# Minibinder design review: a beta-lactamase-inhibitor-like PepSY-like domain

The target was a beta-lactamase-inhibitor-like PepSY-like domain-containing protein from Bacteroidota.

Target sequence: MFTLLSAAVFANSPSAVNEKVLKAFKETFTAAEQVKWNEGDNSYSVRFIQDDIRYIVYYDKDGVITSSMRFYEPAKLPMNILKAISQRYADKTAFGVTEITAGDEVAYFVRMQDAKYYYTIKFNAFAEGFRYEKLKKQQ

Starting binder sequence: MKFTKKEKKLLKAMAKAMNVKVEDLIEEVKKSGLGIEDLVDQAYFLFTPEDLKRFKEIMEEKDQ

A model of the two together, with the target as the first chain:
């Protein structure tokens, strides 16, 4: 069995996914590539790439998005967050973003580094940032 | 949280590519609650094409 963990257990074709969910997906993400579905109890998740953004979107069985993740390079961040980074973290290099949306809340986890550490800074929609994680590099 | 043999091998490869201790990376994964695929997506831009090729090979290894 030559698959990613759990990929072989779940259908990778649209025909195995609830029609409501599939319709909602196709209407929302018209240019999605490399689409891979994972089916749970009364829920679905889908991984794909659209416009250089990697997505994970979670659907309930009725085709409603319950949460989502977007992974992209820092240049795609909202301008207020980019400004905050340039003002408060100029000594670090940002290299990746995880955007998590659940309900009405959004969080931006910005990965940064210097010579000694990787950092994660969590920003809210108002560009208020707090250090979330710090991981030491080996010297 | 428990990792399969394949997952541990992938975490080792990722830690080497990131120049961090694998134990520290494992703690990050446990603390975050994210799956290993999510971790690769979060740090995707950190990895070279060679790193990503190696990760894919590990993920596709057979249980021989």
């Amino acid at each position: 069995m030559f698959t990613l963990l759990s990929a072989a257990v779940f259908a990778n074709s649209p025909s195995a996914v609830n029609e409501k969910v599939l319709k909602a997906f196709k209407e929302t993400f018209t240019a999605a590539e490399q689409v891979k579905w994972n089916e749970g109890d009364n829920s679905y998740s889908v991984r794909f790439i659209q416009d250089d953004i990697r997505y994970i979107v979670y659907y309930d069985k009725d085709g409603v998005i319950t949460s989502s993740m977007r992974f992209y390079e820092p240049a795609k961040l909202p301008m207020n967050i980019l400004k905050a980074i340039s003002q408060r973290y100029a000594d670090k290099t940002a290299f990746g973003v995880t955007e998590i949306t659940a309900g009405d809340e959004v969080a931006y986890f910005v990965r940064m580094q210097d010579a000694k550490y990787y950092y994660t800074i969590k920003f809210n929609a108002f560009a208020e940032g707090f250090r979330y994680e710090k991981l030491k590099k080996q010297q | 949280m428990k990792f399969t043999k394949k997952e541990k091998k992938l975490l080792k490869a990722m830690a080497k590519a990131m120049n961090v201790k694998v134990e520290d990376l494992i703690e990050e994964v446990k603390k975050s609650g994210l799956g290993i695929e999510d971790l690769v997506d979060q740090a995707y831009f950190l990895f070279t094409p060679e790193d990503l090729k190696r990760f894919k090979e590990i993920m596709e290894e057979k249980d021989q």

All structures and changes in binding described here were computed, not measured.

## Trial 1: V20Y and Y44F

The binder's loop residue Val20 lay against target Tyr118 and Leu135, and its helix 3 Tyr44 against target Arg54. The predicted interaction suffered, so the starting sequence remained the working design. The variant could not be placed reliably; tyrosine may have been too bulky at position 20.

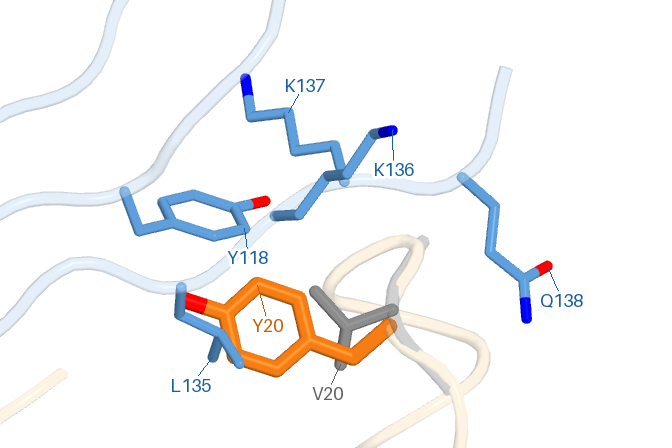
V20Y laid onto the earlier pose near target Tyr118 and Leu135, with the old side chain gray, the new one orange and target residues blue. The close-ups each come from a single predicted structure, whose polar contacts are dashed; only those that persist from model to model count as bonds in the text.

## Trial 2: E60N and K62I

Neither Glu60 in binder helix 4 nor Lys62 in the following loop touched the target steadily. The replacements yielded a binder predicted to grip far less firmly. Its position was uncertain, and the contacts did not explain the loss.

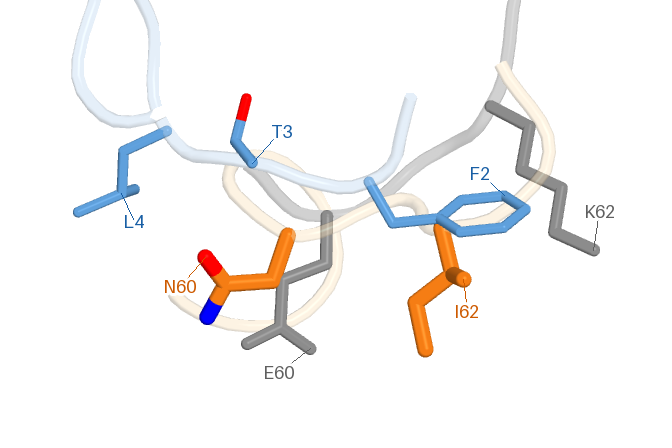
E60N and K62I laid onto the earlier pose, with target Phe2, Thr3 and Leu4.

## Trial 3: V20A and Q42M

Binder Val20 touched target Tyr118 and Leu135, while Gln42 in helix 3 met target Phe71 and hydrogen-bonded to Arg111. The variant ended up with worse modelled binding and no dependable placement. Alanine may have left a hydrophobic gap, and methionine lacked glutamine's hydrogen-bonding amide.

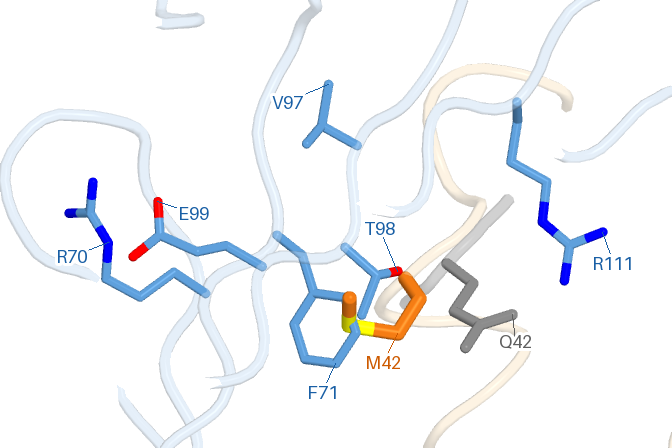
Q42M laid onto the earlier pose near target Phe71 and Arg111.

## Trial 4: E28S and F45Y

Glu28 in binder helix 2 sat near the similarly charged target Glu133, and Phe45 in helix 3 rested on target Tyr72 and Glu73. Set against the working design, the variant was far superior in predicted binding, and both replacements were kept.

Tyr45 preserved the packing and added hydrogen bonds to the target backbone at Asp52 and Phe71, while Ser28 only grazed Glu133. Anchoring the ring through a hydroxyl and relieving repulsion could both have helped.

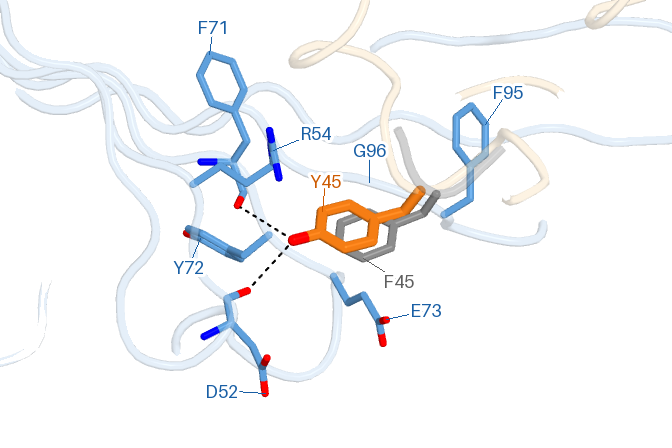
F45Y with target Asp52, Phe71, Tyr72 and Glu73.

## Trial 5: V20E and L25Y

Besides its packing, binder Val20 now made a backbone hydrogen bond to target Gln138; Leu25 in helix 2 brushed target Leu135. The computed effect was strongly detrimental, and no trustworthy pose emerged. A charge beside target Tyr118 and Leu135 was plausibly costly, though the larger Tyr25 could have contributed.

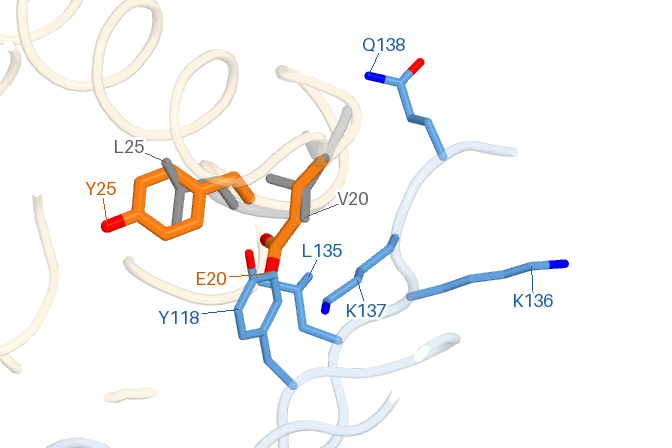
V20E and L25Y laid onto the earlier pose near target Tyr118 and Leu135.

## Trial 6: V20M and D41F

Binder Val20 sat on target Tyr118 and Leu135, while Asp41 in helix 3 formed salt bridges with target Arg47 and Arg54 and touched Phe71. The predicted interaction suffered badly, leaving the placement unresolved. Phenylalanine could not pair with the arginines, and methionine may have fitted poorly in valine's place.

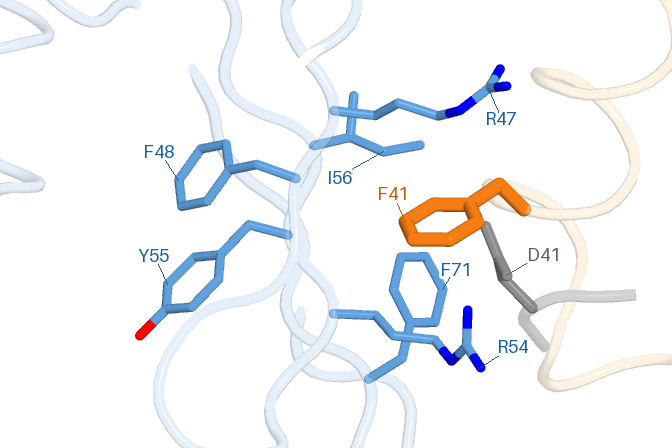
D41F with target Arg47, Arg54 and Phe71.

## Trial 7: S28N and Y44D

Binder Ser28 skimmed target Glu133, and binder Tyr44 lay along target Arg54. The pair yielded a binder expected to hold much less firmly.

Asn28 stayed marginal, and Asp44 found no steady partner. The binder shifted, losing Asp41's contacts with target Arg47 and Phe71 and Tyr45's hydrogen bond to Phe71. The ring at position 44 probably gave support that a short acid could not.

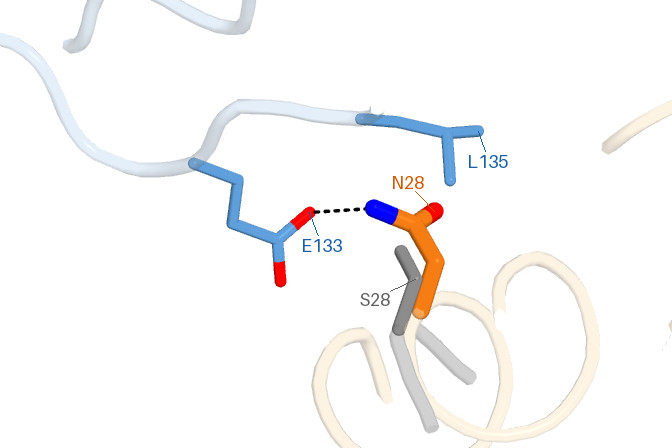
S28N with target Glu133 and Leu135.

## Trial 8: N19L and E37D

The binder's loop residue Asn19 hydrogen-bonded to the backbone of target Gln138 through both backbone and side chain; Glu37 in helix 3 formed a salt bridge with target Arg47. Predicted binding ended up far worse.

Leu19 kept only the backbone bond, Asp37 scarcely reached Arg47, and the pose moved, with binder Val20 losing its bond to Gln138. Either the missing amide or the shorter acid could have been responsible.

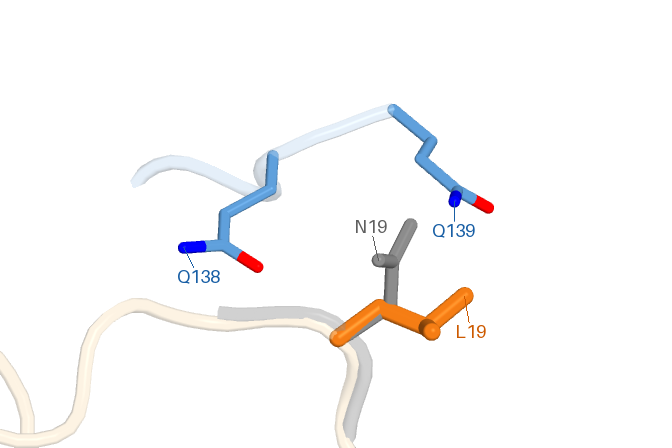
N19L with target Gln138 and Gln139.

## Trial 9: D24E and L46I

Asp24 in binder helix 2 lightly touched target Leu135, and Leu46 in helix 3 contacted target Phe95 and Tyr118. Against the working design, modelled binding was inferior. Glu24 remained peripheral, while Ile46 met only Phe95, suggesting that branching nearer the backbone cost reach.

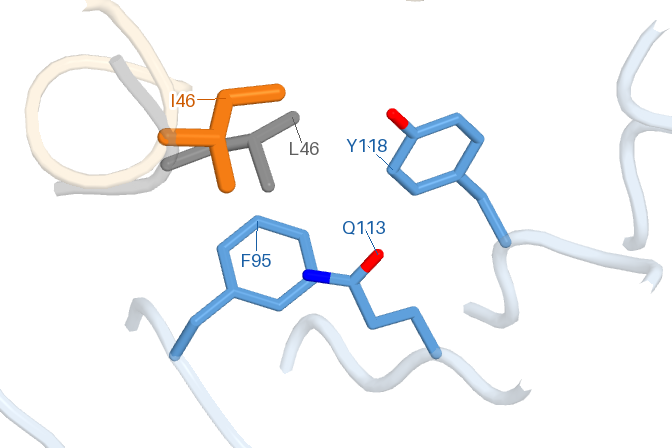
L46I with target Phe95 and Tyr118.

## Trial 10: D38N and M59E

Asp38 in binder helix 3 formed a salt bridge with target Arg47; Met59 in helix 4 had no steady target partner. The predicted effect was favorable, and both replacements entered the working design.

Asn38 hydrogen-bonded to target Arg47 and touched Ile56, and the backbone of binder Glu37 gained a bond to Arg47. With binder Glu37 and Asp41 nearby, a neutral amide may have reduced charge crowding. Glu59 made no lasting contact, but an indirect contribution remained possible.

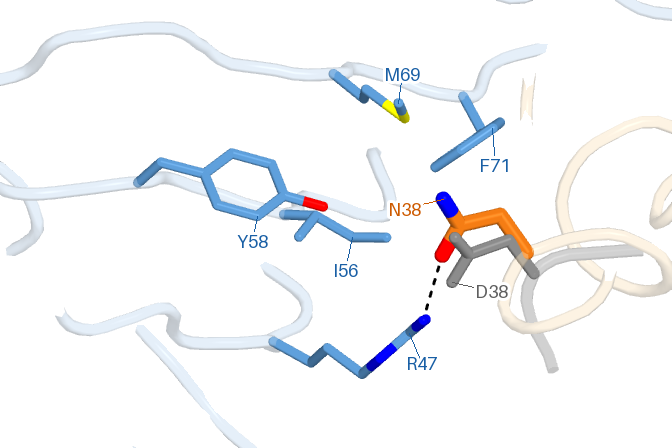
D38N with target Arg47, Ile56 and Phe71.

## Trial 11: L34F and A43N

The binder's loop residue Leu34 rested on target Ile100, while Ala43 in helix 3 had no consistent contact. The modelled interaction benefited, and both replacements were carried forward.

Phe34 covered target Ile100 and Phe109, and Asn43 hydrogen-bonded to target Arg111. Binder Asn38 moved from target Ile56 to Phe71, and binder Gln42 lost a backbone bond to Arg111. Broader hydrophobic coverage, the new hydrogen bond or both could explain the gain.

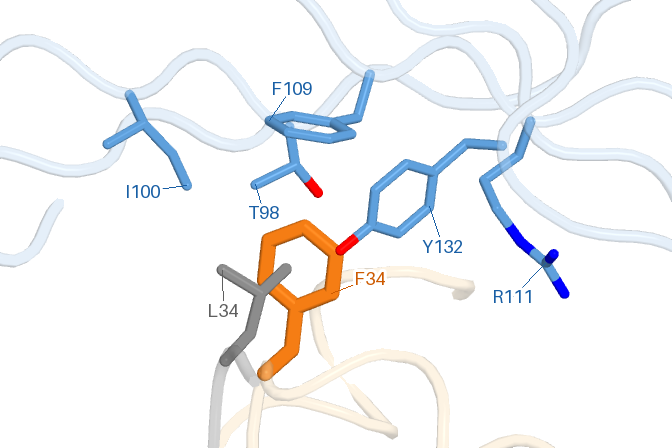
L34F with target Ile100 and Phe109.

## Trial 12: S32T and L46M

Ser32 in binder helix 2 made a backbone hydrogen bond to target Tyr132, and binder Leu46 spanned target Phe95 and Tyr118. The resulting binder was predicted to grip about as firmly and was not adopted. Thr32 kept the bond and added packing against target Tyr132 and Glu133. Met46 reached both rings, apparently an adequate substitute for leucine.

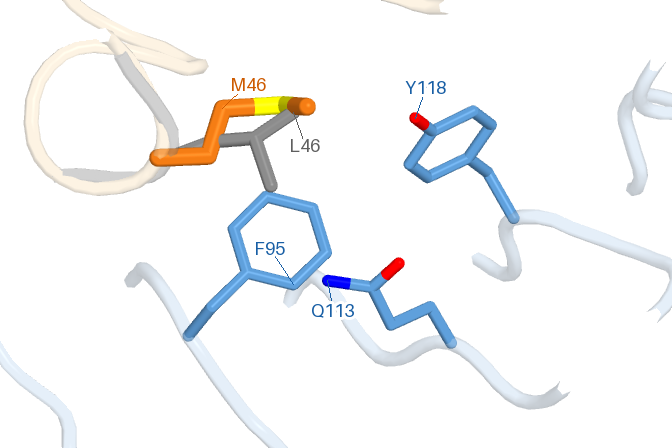
L46M with target Phe95 and Tyr118.

## Trial 13: Q42M and R54E

Binder Gln42 touched target Phe71; the binder's own Arg54, in helix 4, made no steady contact. Predicted binding ended up about as before, and the working design stood. Met42 still met Phe71, and Glu54 remained unengaged. This tolerance pointed toward V20A as the problem in trial 3, although Gln42 had then also bonded to target Arg111.

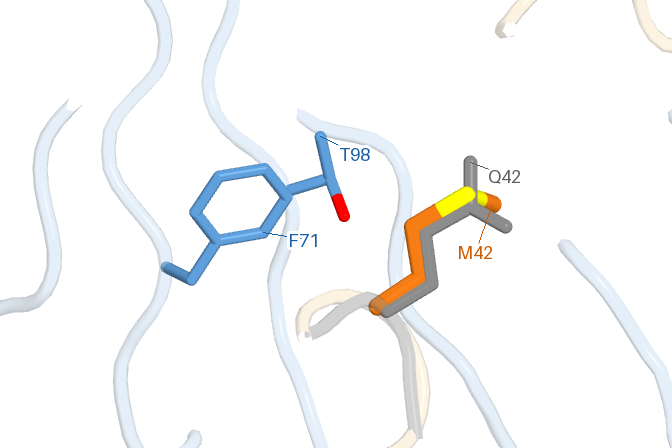
Q42M with target Phe71 and Thr98.

## Trial 14: N19Y and N43E

Binder Asn19 and Asn43 hydrogen-bonded to target Gln138 and Arg111, respectively. Beside the working design, the variant was far inferior in computed binding and had no reliable pose. Either amide may have been important; an acid offered to Arg111 did not rescue the pair.

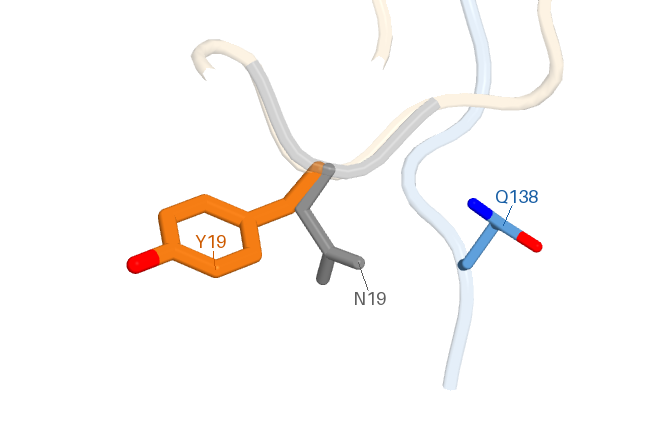
N19Y laid onto the earlier pose near target Gln138.

## Trial 15: F34R and L46V

Binder Phe34 covered target Ile100 and Phe109, and binder Leu46 met target Phe95 and Tyr118. The effect on predicted binding was severely detrimental. Arg34 only brushed target Ile100, Phe109 and Tyr132, and Val46 lost Tyr118. A charge probably suited the hydrophobic patch poorly, while valine, like isoleucine, seemed to lack reach.

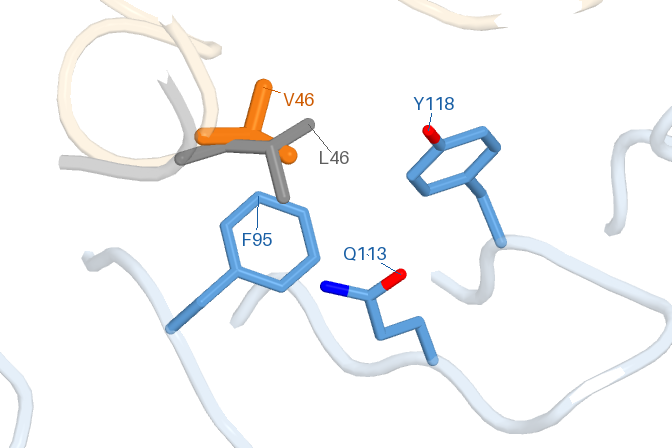
L46V with target Phe95 and Tyr118.

## Trial 16: M18F and Y44H

Met18 in binder helix 1 engaged target Tyr118 through packing and a backbone hydrogen bond; binder Tyr44 leaned on target Arg54. The predicted interaction suffered. Both new residues retained those contacts, leaving the decline unexplained.

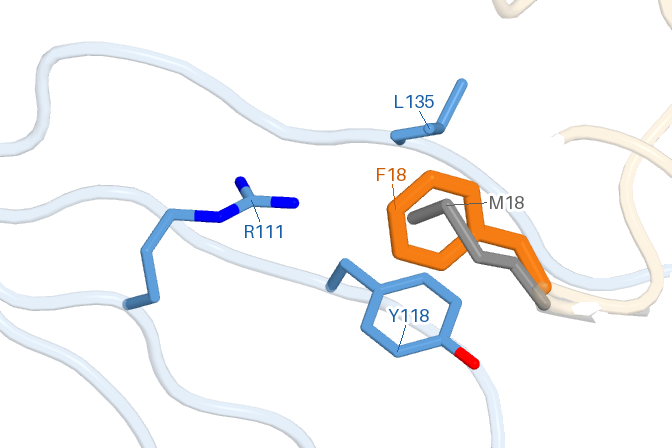
M18F with target Arg111, Tyr118 and Leu135.

## The design carrying E28S, L34F, D38N, A43N, F45Y and M59E

The working design from trial 11 was the best overall, with a confidently modelled interface and far better predicted binding than the start.

Final binder sequence: MKFTKKEKKLLKAMAKAMNVKVEDLIESVKKSGFGIENLVDQNYYLFTPEDLKRFKEIEEEKDQ

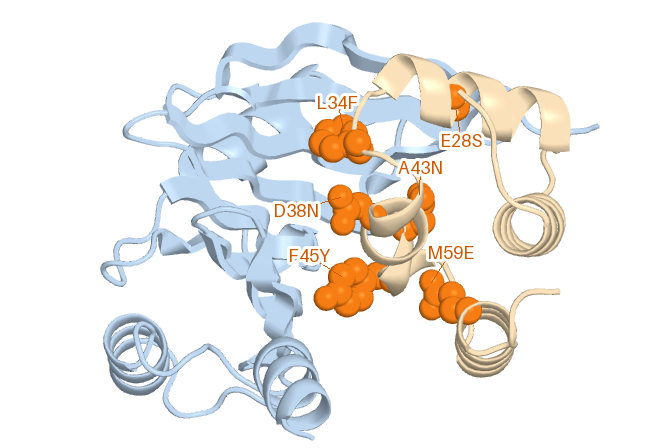
The final complex, with the target pale blue, the binder pale orange and side chains that differ from the start as orange spheres.

## What the predictions favored

Binder helix 3 carried much of the interface. The predictions favored Glu37, a neutral Asn38 and Asp41 around target Arg47, with Asp41 also reaching target Arg54. They also favored Asn43 facing target Arg111, Tyr44 against target Arg54, and Tyr45 bonding to the backbone of target Phe71. At position 46, leucine or methionine spanned target Phe95 and Tyr118.

Elsewhere, the preferred binder had an aromatic ring at 34 over target Ile100 and Phe109, Met18 and Val20 against target Tyr118, and Asn19 bonded to target Gln138. Its small, neutral Ser28 hydrogen-bonded to target Glu133 in the final model.

Disfavored designs had an acid at 28, 43 or 44, arginine at 34, a shorter acid at 37, phenylalanine at 41, a beta-branched residue at 46, or any tested replacement at 19 or 20. Because replacements always came in pairs, each single-position preference remained an inference.